# Recognizing a mixed surface on dihydrolipoyl dehydrogenase

A nonpolar patch bordered by charges poses a chemical problem: a binder has to cover the patch while accommodating polar groups that are otherwise well solvated. This site on bacterial dihydrolipoyl dehydrogenase was of that kind, with strands bearing valine, alanine and phenylalanine beside a lysine, acidic loops and a glutamate-rich helix.

Target sequence: MDYRLLMSVVFSDPQAAVVGLTEQEAKARNIPVIAAGYPFNDHESMIMDVRDGFVKLLADPRTGEILGGCCVGPHGGELIHEVTVAMAKRMTVAEFAATPHYHPTLAEIWTYPAEELAERVAG

Starting binder sequence: SSIFDIIDDVIDELKELVDEDEDDDDEDSELIKYQLSNIFEILEDYFKYMKDRFSKKKRKRAKKVLKRLLKITKKLGLKKHEKNAKKLIKIMSN

Computed backbone of the complex, before any changes:
């Protein structure tokens, strides 16, 4: 079974969503990954009354290809879909971070972990 | 809104996903197990991330919610998540 693009969404308040590989699965399968997260409550868009939750991205440490992501927060099931689309095209975190994200939106939160991982990718 | 109402809702959703279909050892059963393991990992990360932001009252509530999570991970045989839930319960007890 190939679960590379498989999404799981729990439609609670806030929603919990995940796509692709997780850190625990990567460890269990000895797949090298780098991971970075960012909390909603430290985001400049806190004016939008977002207080709890976080996003996380996983990437290949050599290529920067996005291997997975998760979101616990407002509209998590919607927010996860841009990660799934990026993974469908095998985008890197650098390409994902360079893609415009409108300010202010909830979706721009993804740029923070993407930028961090892009800096960590072996060159 | 209360962090714990949110987490309780997610646990209730997980219980509904586990409902009645685990008698069959097929690809759908394996898919459901895989999805639940991913969701449990997200919840464990959430508790880890939020632990330093919890008041004493919130820690007590989180402990109750984690005990509910522990029960369902035992029922499902998710040993890694069972171990993680026990660890988080200990953290919340301090």
């Amino acid at each position: 079974m190939d679960y590379r693009l498989l999404m799981s969404v729990v439609f609670s308040d806030p929603q919990a969503a995940v796509v692709g590989l997780t850190e625990q699965e990567a460890k269990a399968r000895n797949i090298p990954v780098i991971a970075a997260g960012y909390p909603f409550n430290d985001h400049e868009s806190m004016i939008m009354d977002v207080r709890d939750g976080f996003v996380k991205l996983l990437a290949d440490p050599r290529t920067g290809e996005i291997l997975g992501g998760c979101c616990v927060g407002p509209h998590g099931g919607e927010l996860i879909h841009e990660v799934t689309v990026a993974m469908a095209k095998r985008m890197t975190v650098a390409e994902f971070a360079a893609t415009p994200h409108y300010h202010p939106t909830l979706a721009e939160i993804w740029t923070y972990p993407a930028e961090e991982l892009a800096e960590r990718v072996a060159g | 809104s209360s962090i714990f109402d949110i987490i309780d809702d997610v646990i209730d959703e997980l219980k509904e996903l586990v409902d009645e279909d685990e008698d069959d050892d097929d690809e759908d059963s394996e898919l459901i197990k895989y999805q639940l393991s991913n969701i449990f990992e997200i919840l464990e990360d959430y508790f880890k991330y939020m632990k330093d932001r919890f008041s004493k009252k919130k820690r007590k509530r989180a402990k109750k919610v984690l005990k509910r999570l522990l029960k369902i991970t035992k029922k499902l045989g998710l040993k890694k998540h069972e171990k993680n839930a026990k660890k988080l319960i200990k953290i919340m007890s301090n």

The binder was a helical protein of 94 residues that met the target mainly through helix 2. All structures and binding outcomes described here came from computational prediction, and none was measured. Each variant was made from and compared with the working design, the best up to that point, and its replacements were carried forward only where stated.

## Helix 2 and its flanking contacts

The first variant combined Y34V and I39T in helix 2. Binder Y34 had rested against target Y3, L6 and E25, hydrogen-bonding to the glutamate, while binder I39 lay on target S8 and V10. Predicted affinity was about the same. The valine only grazed target L6 and the threonine had no consistent partner, although binder N38 gained a hydrogen bond to target S8. The original contacts were apparently dispensable or readily compensated.

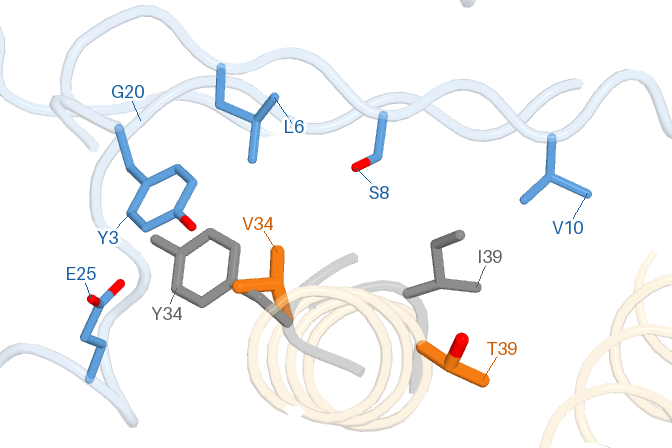
Y34V and I39T near target Y3, L6, S8, V10 and E25, with old side chains in gray, new ones in orange and target residues in blue. Each close-up shows one of several predicted models, with close polar atoms joined by dashes; the text goes by what most predictions agree on, which may be fewer bonds.

Farther along the helix, E44S and Y46L replaced a glutamate hydrogen-bonded to target Q24 and a tyrosine lying against target F54 and V72. Computed binding went down, and no reliable bound arrangement emerged. Leucine may have covered the nonpolar patch less well than an aromatic ring, but the two replacements were not tested separately.

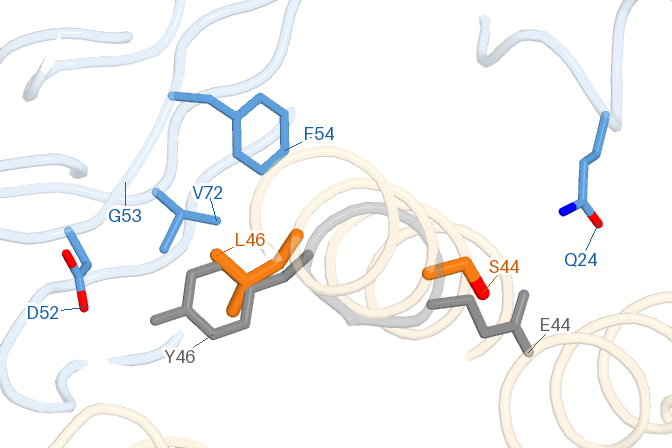
Y46L and E44S with target Q24, D52, F54 and V72.

I72L changed a helix 3 residue with no regular target contact, and K80N changed a helix 4 lysine that leaned on target Q24. The pair was predicted to be harmless. Neither new residue engaged the target consistently, which suggested that the lysine had contributed little.

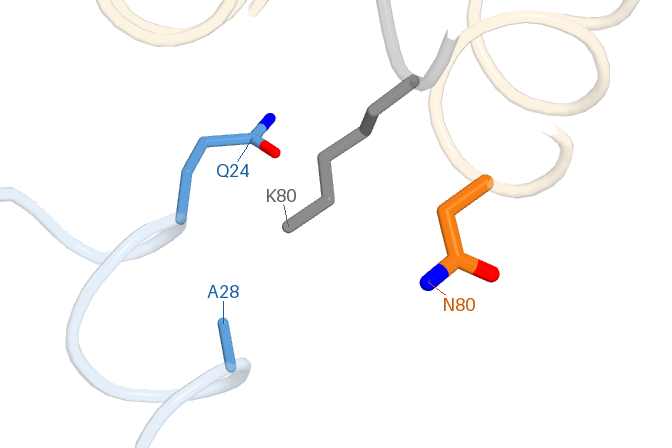
K80N beside target Q24 and A28.

Y34I removed the ring next to target Y3, L6 and E25, while I42K replaced an isoleucine nestled among target V18, C70 and V72. Predicted affinity was lower, and the binder could not be placed with confidence. Since valine had been tolerated at binder position 34, the likelier cause was the lysine, whose charge would be costly to bury among nonpolar groups.

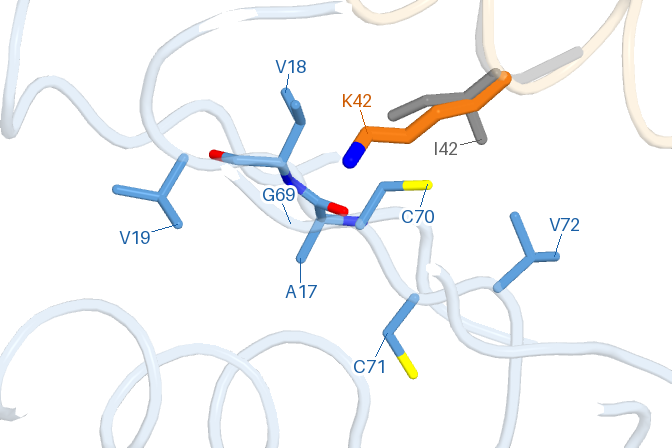
I42K, with the variant superimposed on the working design's pose, near target V18, C70 and V72.

I3Q, at a helix 1 residue touching target D52, was paired with K80N, again beside target Q24. Computed binding held steady. The glutamine still touched target D52, and this time the asparagine hydrogen-bonded to target Q24. That bond may only have replaced similar bonds to water.

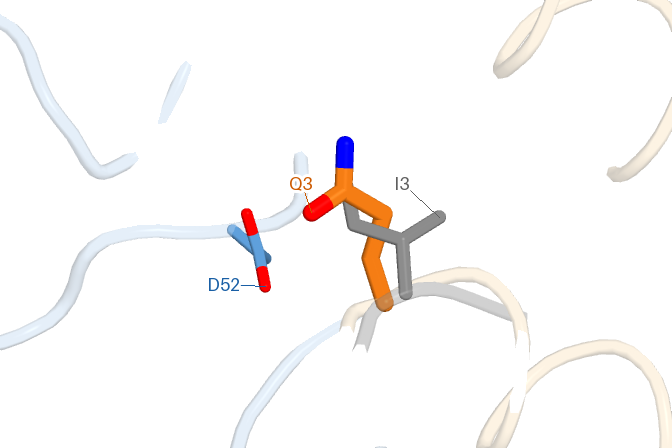
I3Q next to target D52.

E41P and Y46F came next. Binder E41 had hydrogen-bonded to target T22 and the backbone of target E23 and Q24, while binder Y46 covered target F54 and V72. The combination was predicted to be harmful and left the binding geometry uncertain. The glutamate had probably capped exposed backbone amides at the start of the target helix. Proline cannot do this and tends to distort its own helix, although loss of the tyrosine hydroxyl may also have mattered.

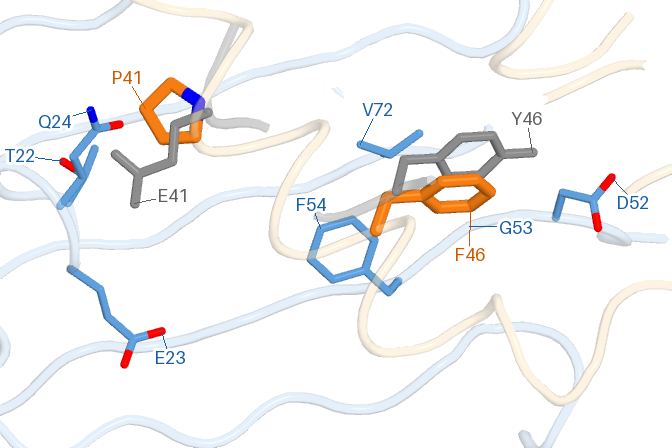
E41P and Y46F with target T22, E23, Q24, F54 and V72.

## The target's amino-terminal segment and adjoining strands

Y34F deleted the hydroxyl that bonded to target E25, and H81F replaced a helix 4 histidine that only brushed target Q24. Predicted affinity was essentially unchanged. Binder F34 kept the packing against target Y3 and L6, while binder F81 found no steady partner. The tyrosine's hydrogen bond thus appeared expendable.

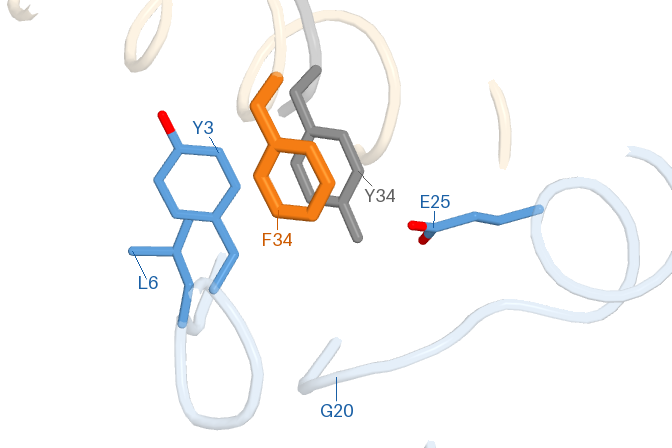
Y34F among target Y3, L6, G20 and E25.

Early in helix 2, E30L and L31H replaced a glutamate just within reach of target Y3 and a leucine resting on target Y3 and L6. The result was neutral for computed binding. The binder shifted, neither new residue held a contact, and binder Y34 lost its packing, while binder E41 gained a salt bridge to target K56. This edge of the interface again seemed to matter little.

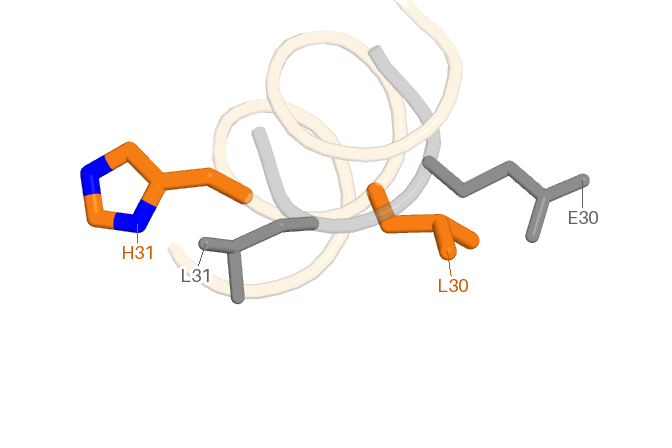
L31H and E30L, with the old binder superimposed on the new pose and no target residue near enough to be drawn.

L31M altered the same leucine beside target Y3 and L6, together with N84Y at a helix 4 residue that grazed target Q24. These replacements were predicted to be harmless. The methionine lay against target Y3 and hydrogen-bonded to it through its own backbone. The tyrosine still scarcely reached target Q24, so its larger surface apparently went unused.

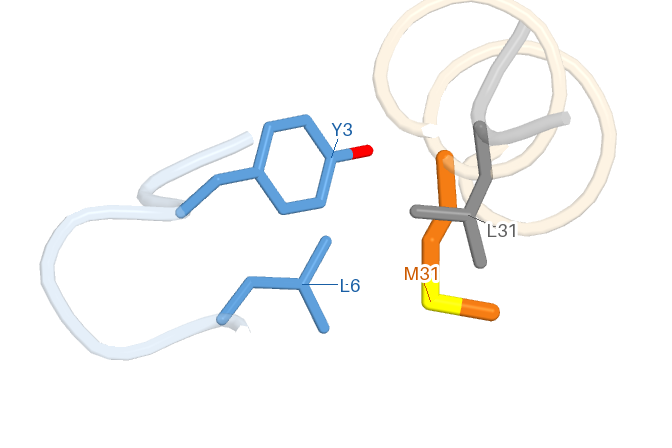
L31M beside target Y3 and L6.

I42K, at the contact with target V18, C70 and V72, was then combined with N84H on the fringe of target Q24. Computed binding went down, with no dependable model of the complex. The same result with a different accompanying replacement strengthened the inference that the nonpolar patch disfavored lysine.

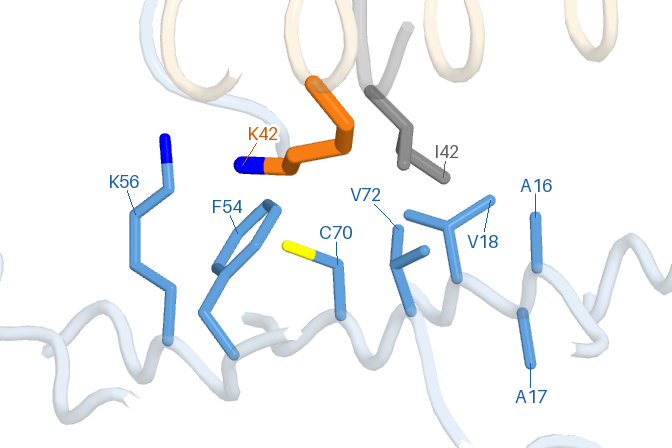
I42K, with the variant overlaid on the working design's pose, among target A16, V18, F54, K56, C70 and V72.

Y34R replaced the tyrosine against target Y3, L6 and E25, and S55N changed a loop serine with no lasting target contact. The variant had lower predicted affinity, and its placement was too uncertain for contacts to explain why. Given the tolerance of valine and phenylalanine, arginine may have been too polar or too long for this spot, though an effect of the loop change remained possible.

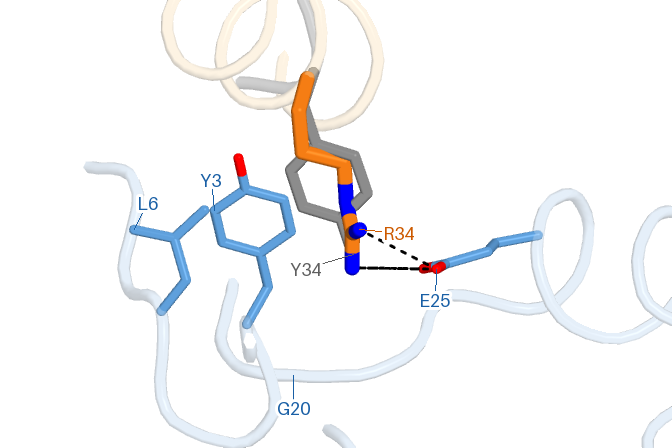
Y34R with target Y3, L6, G20 and E25.

## The strand surface and its charged border

E41N shortened and neutralized the side chain bonded to target T22 and the backbone of target E23 and Q24. Its companion, I42F, enlarged the one seated on target V18, C70 and V72. Together they were predicted to be harmful, and no convincing bound orientation was found. A lost helix cap, crowding by the ring, or both could have been responsible.

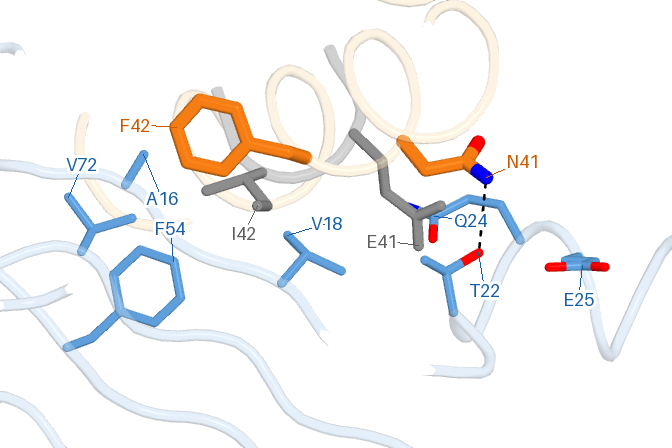
E41N and I42F near target V18, T22, Q24 and V72.

S2D changed a serine near the binder's amino terminus that had no regular partner. It came with D45G, which removed a helix 2 aspartate that formed a salt bridge with target K56 but sat close to the like charge of target E23. Predicted affinity was far higher, and this variant became the working design.

Binder D2 only brushed target D13, as binder G45 did target F54, but the binder as a whole shifted. Its S37 now hydrogen-bonded to target E25 in place of its Y34, its F40 met target Q24, and its L31 and Y34 left target Y3. Removing the bulk and charge at position 45 plausibly let the helix settle better, although S2D may have shared in the gain.

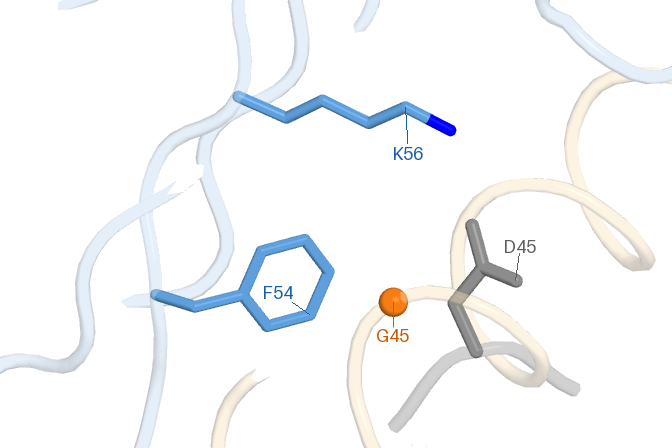
D45G opposite target F54 and K56.

In that new arrangement, S37R replaced the serine bonded to target E25, and R53A truncated a loop arginine lying against target N41. Computed binding went down sharply. Binder R37 formed a salt bridge with target E25, touched target T22 and hydrogen-bonded to the backbone of target G20. However, the alanine had no steady contact, binder F40 left target Q24, and binder I3 lost its hold on target D13 and P14. The new polar contacts apparently could not offset losses across the interface.

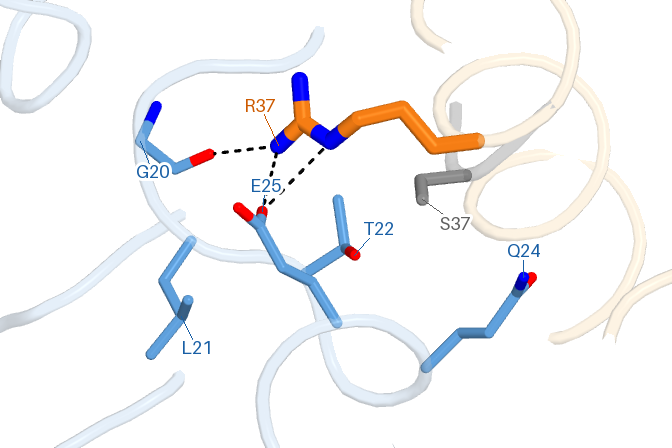
S37R with target G20, T22, Q24 and E25.

## The target helix and surrounding contacts

I3W and K80R altered helices 1 and 4. Binder I3 had fitted against target S12 and P14, with a hydrogen bond between its backbone and that of target D13, while binder K80 touched target A28. Predicted affinity was much lower. The tryptophan only skimmed the target loop and lost the backbone bond, whereas the arginine kept the contact with target A28 and bonded to the backbone of target Q24. This pattern pointed to the bulky tryptophan as the likelier cause.

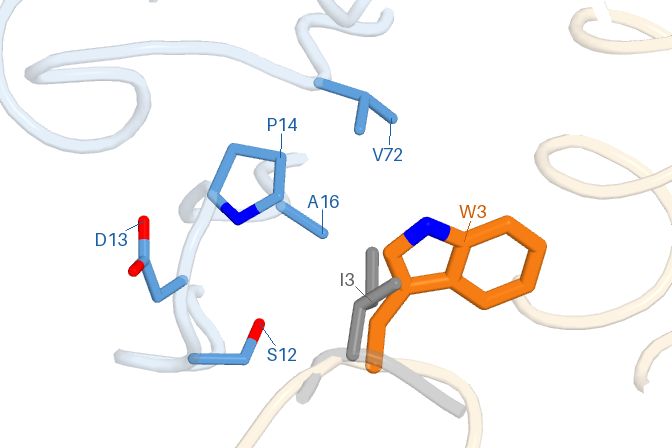
I3W near target S12, D13, P14, A16 and V72.

E44D shortened a glutamate that now barely reached target Q24 and K27, and K80F replaced the lysine on target A28. Computed binding went up, and both replacements entered the working design. The phenylalanine spread across target Q24, K27 and A28, binder E41 gained a hydrogen bond to target Q24, and binder M50 met target F54. Binder D44 lay near the like charge of target E23, while binder E41 no longer did. Broader packing by the ring was a plausible explanation, but the rearranged acids may also have helped.

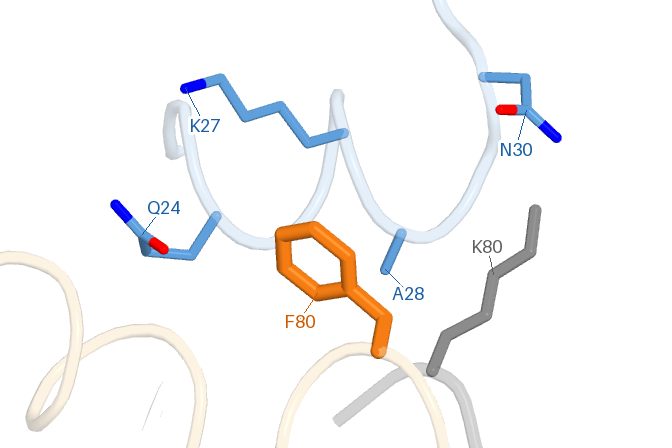
K80F alongside target Q24, K27, A28 and N30.

E41H replaced the glutamate that bonded to the backbone of target E23 and Q24 and paired with target K56, while N84L removed an amide hydrogen-bonded to target Q24. The pair was predicted to be harmful. Histidine packed broadly and hydrogen-bonded to target Q24 and K56, but lacked the salt bridge and the bonds to the target backbone. Leucine offered target Q24 packing alone. Filling the space seemed a poor substitute for the original polar interactions.

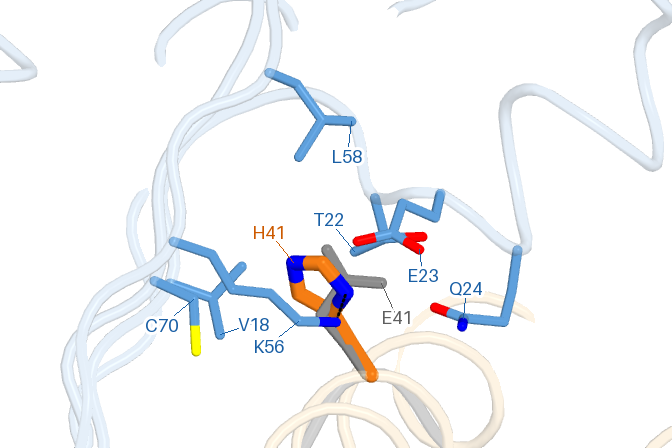
E41H among target V18, T22, E23, Q24, K56 and C70.

D2S restored serine at a position in light contact with target S12 and D13, and N84D put a charge on the residue bonded to target Q24. Predicted affinity was lower. The serine remained marginal and the aspartate kept the hydrogen bond, but binder E41 lost its hydrogen bonds to target Q24 and approached the charge of target E23. The added acid may have disturbed this network, although the reversion could also have contributed.

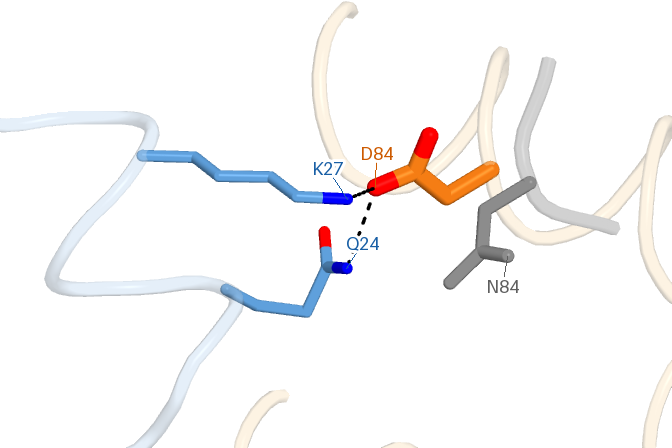
N84D beside target Q24 and K27.

I42L changed the branching of a side chain now resting on target A16 and V72, and G45D restored aspartate where glycine had grazed target F54. Computed binding went down steeply. The aspartate pressed against target F54 and K56 and regained its salt bridge, along with its proximity to target E23. The leucine hardly reached target V72, and binder I3 and Y34 lost packing. This was consistent with a need for a small, uncharged residue at position 45, though a poorer fit of leucine could not be excluded.

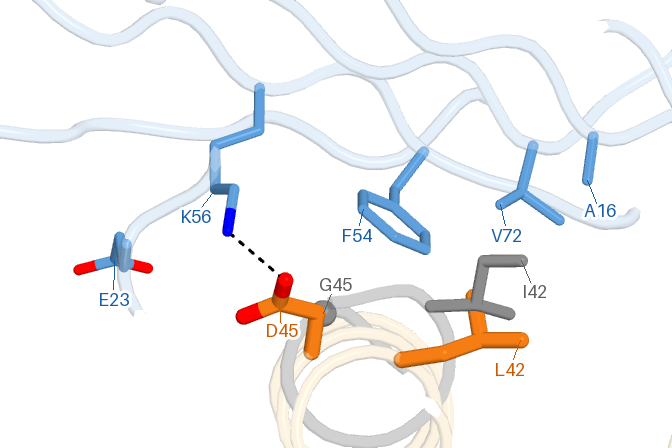
G45D and I42L with target A16, E23, F54, K56 and V72.

## The interface as a whole

The best design carried S2D, E44D, D45G and K80F. Its interface was modelled with confidence, and its predicted affinity was far higher than that of the starting binder.

Final binder sequence: SDIFDIIDDVIDELKELVDEDEDDDDEDSELIKYQLSNIFEILDGYFKYMKDRFSKKKRKRAKKVLKRLLKITKKLGLKFHEKNAKKLIKIMSN

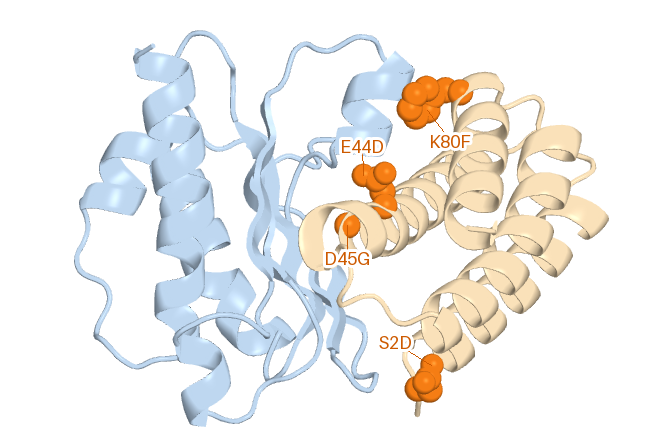
The whole final complex, with the target in pale blue, the binder in pale orange and side chains that differ from the start as orange spheres.

The predictions favored an interface centered on binder helix 2. There, glutamate at position 41 capped the target helix and paired with target K56, isoleucine at 42 covered target A16 and V72, and tyrosine at 46 lay on target F54 and V72, with glycine at 45 leaving room between them. Around this center, the favored binder had isoleucine at 3 against the target loop, serine at 37 bonded to target E25, arginine at 53 paired with target D42, phenylalanine at 80 on the target helix and asparagine at 84 bonded to target Q24. Because replacements came in pairs, these individual preferences remained inferences.

Binder positions 30, 31, 34 and 39 accepted some changes in the starting arrangement, without predicted benefit. The predictions disfavored variants that put charge or a different shape at position 42, gave up the glutamate at 41, restored aspartate at 45, or introduced bulky residues at 3 or 37. Overall, they favored close fit to the strands and hydrogen bonds to the target backbone over salt bridges gained at the expense of that fit.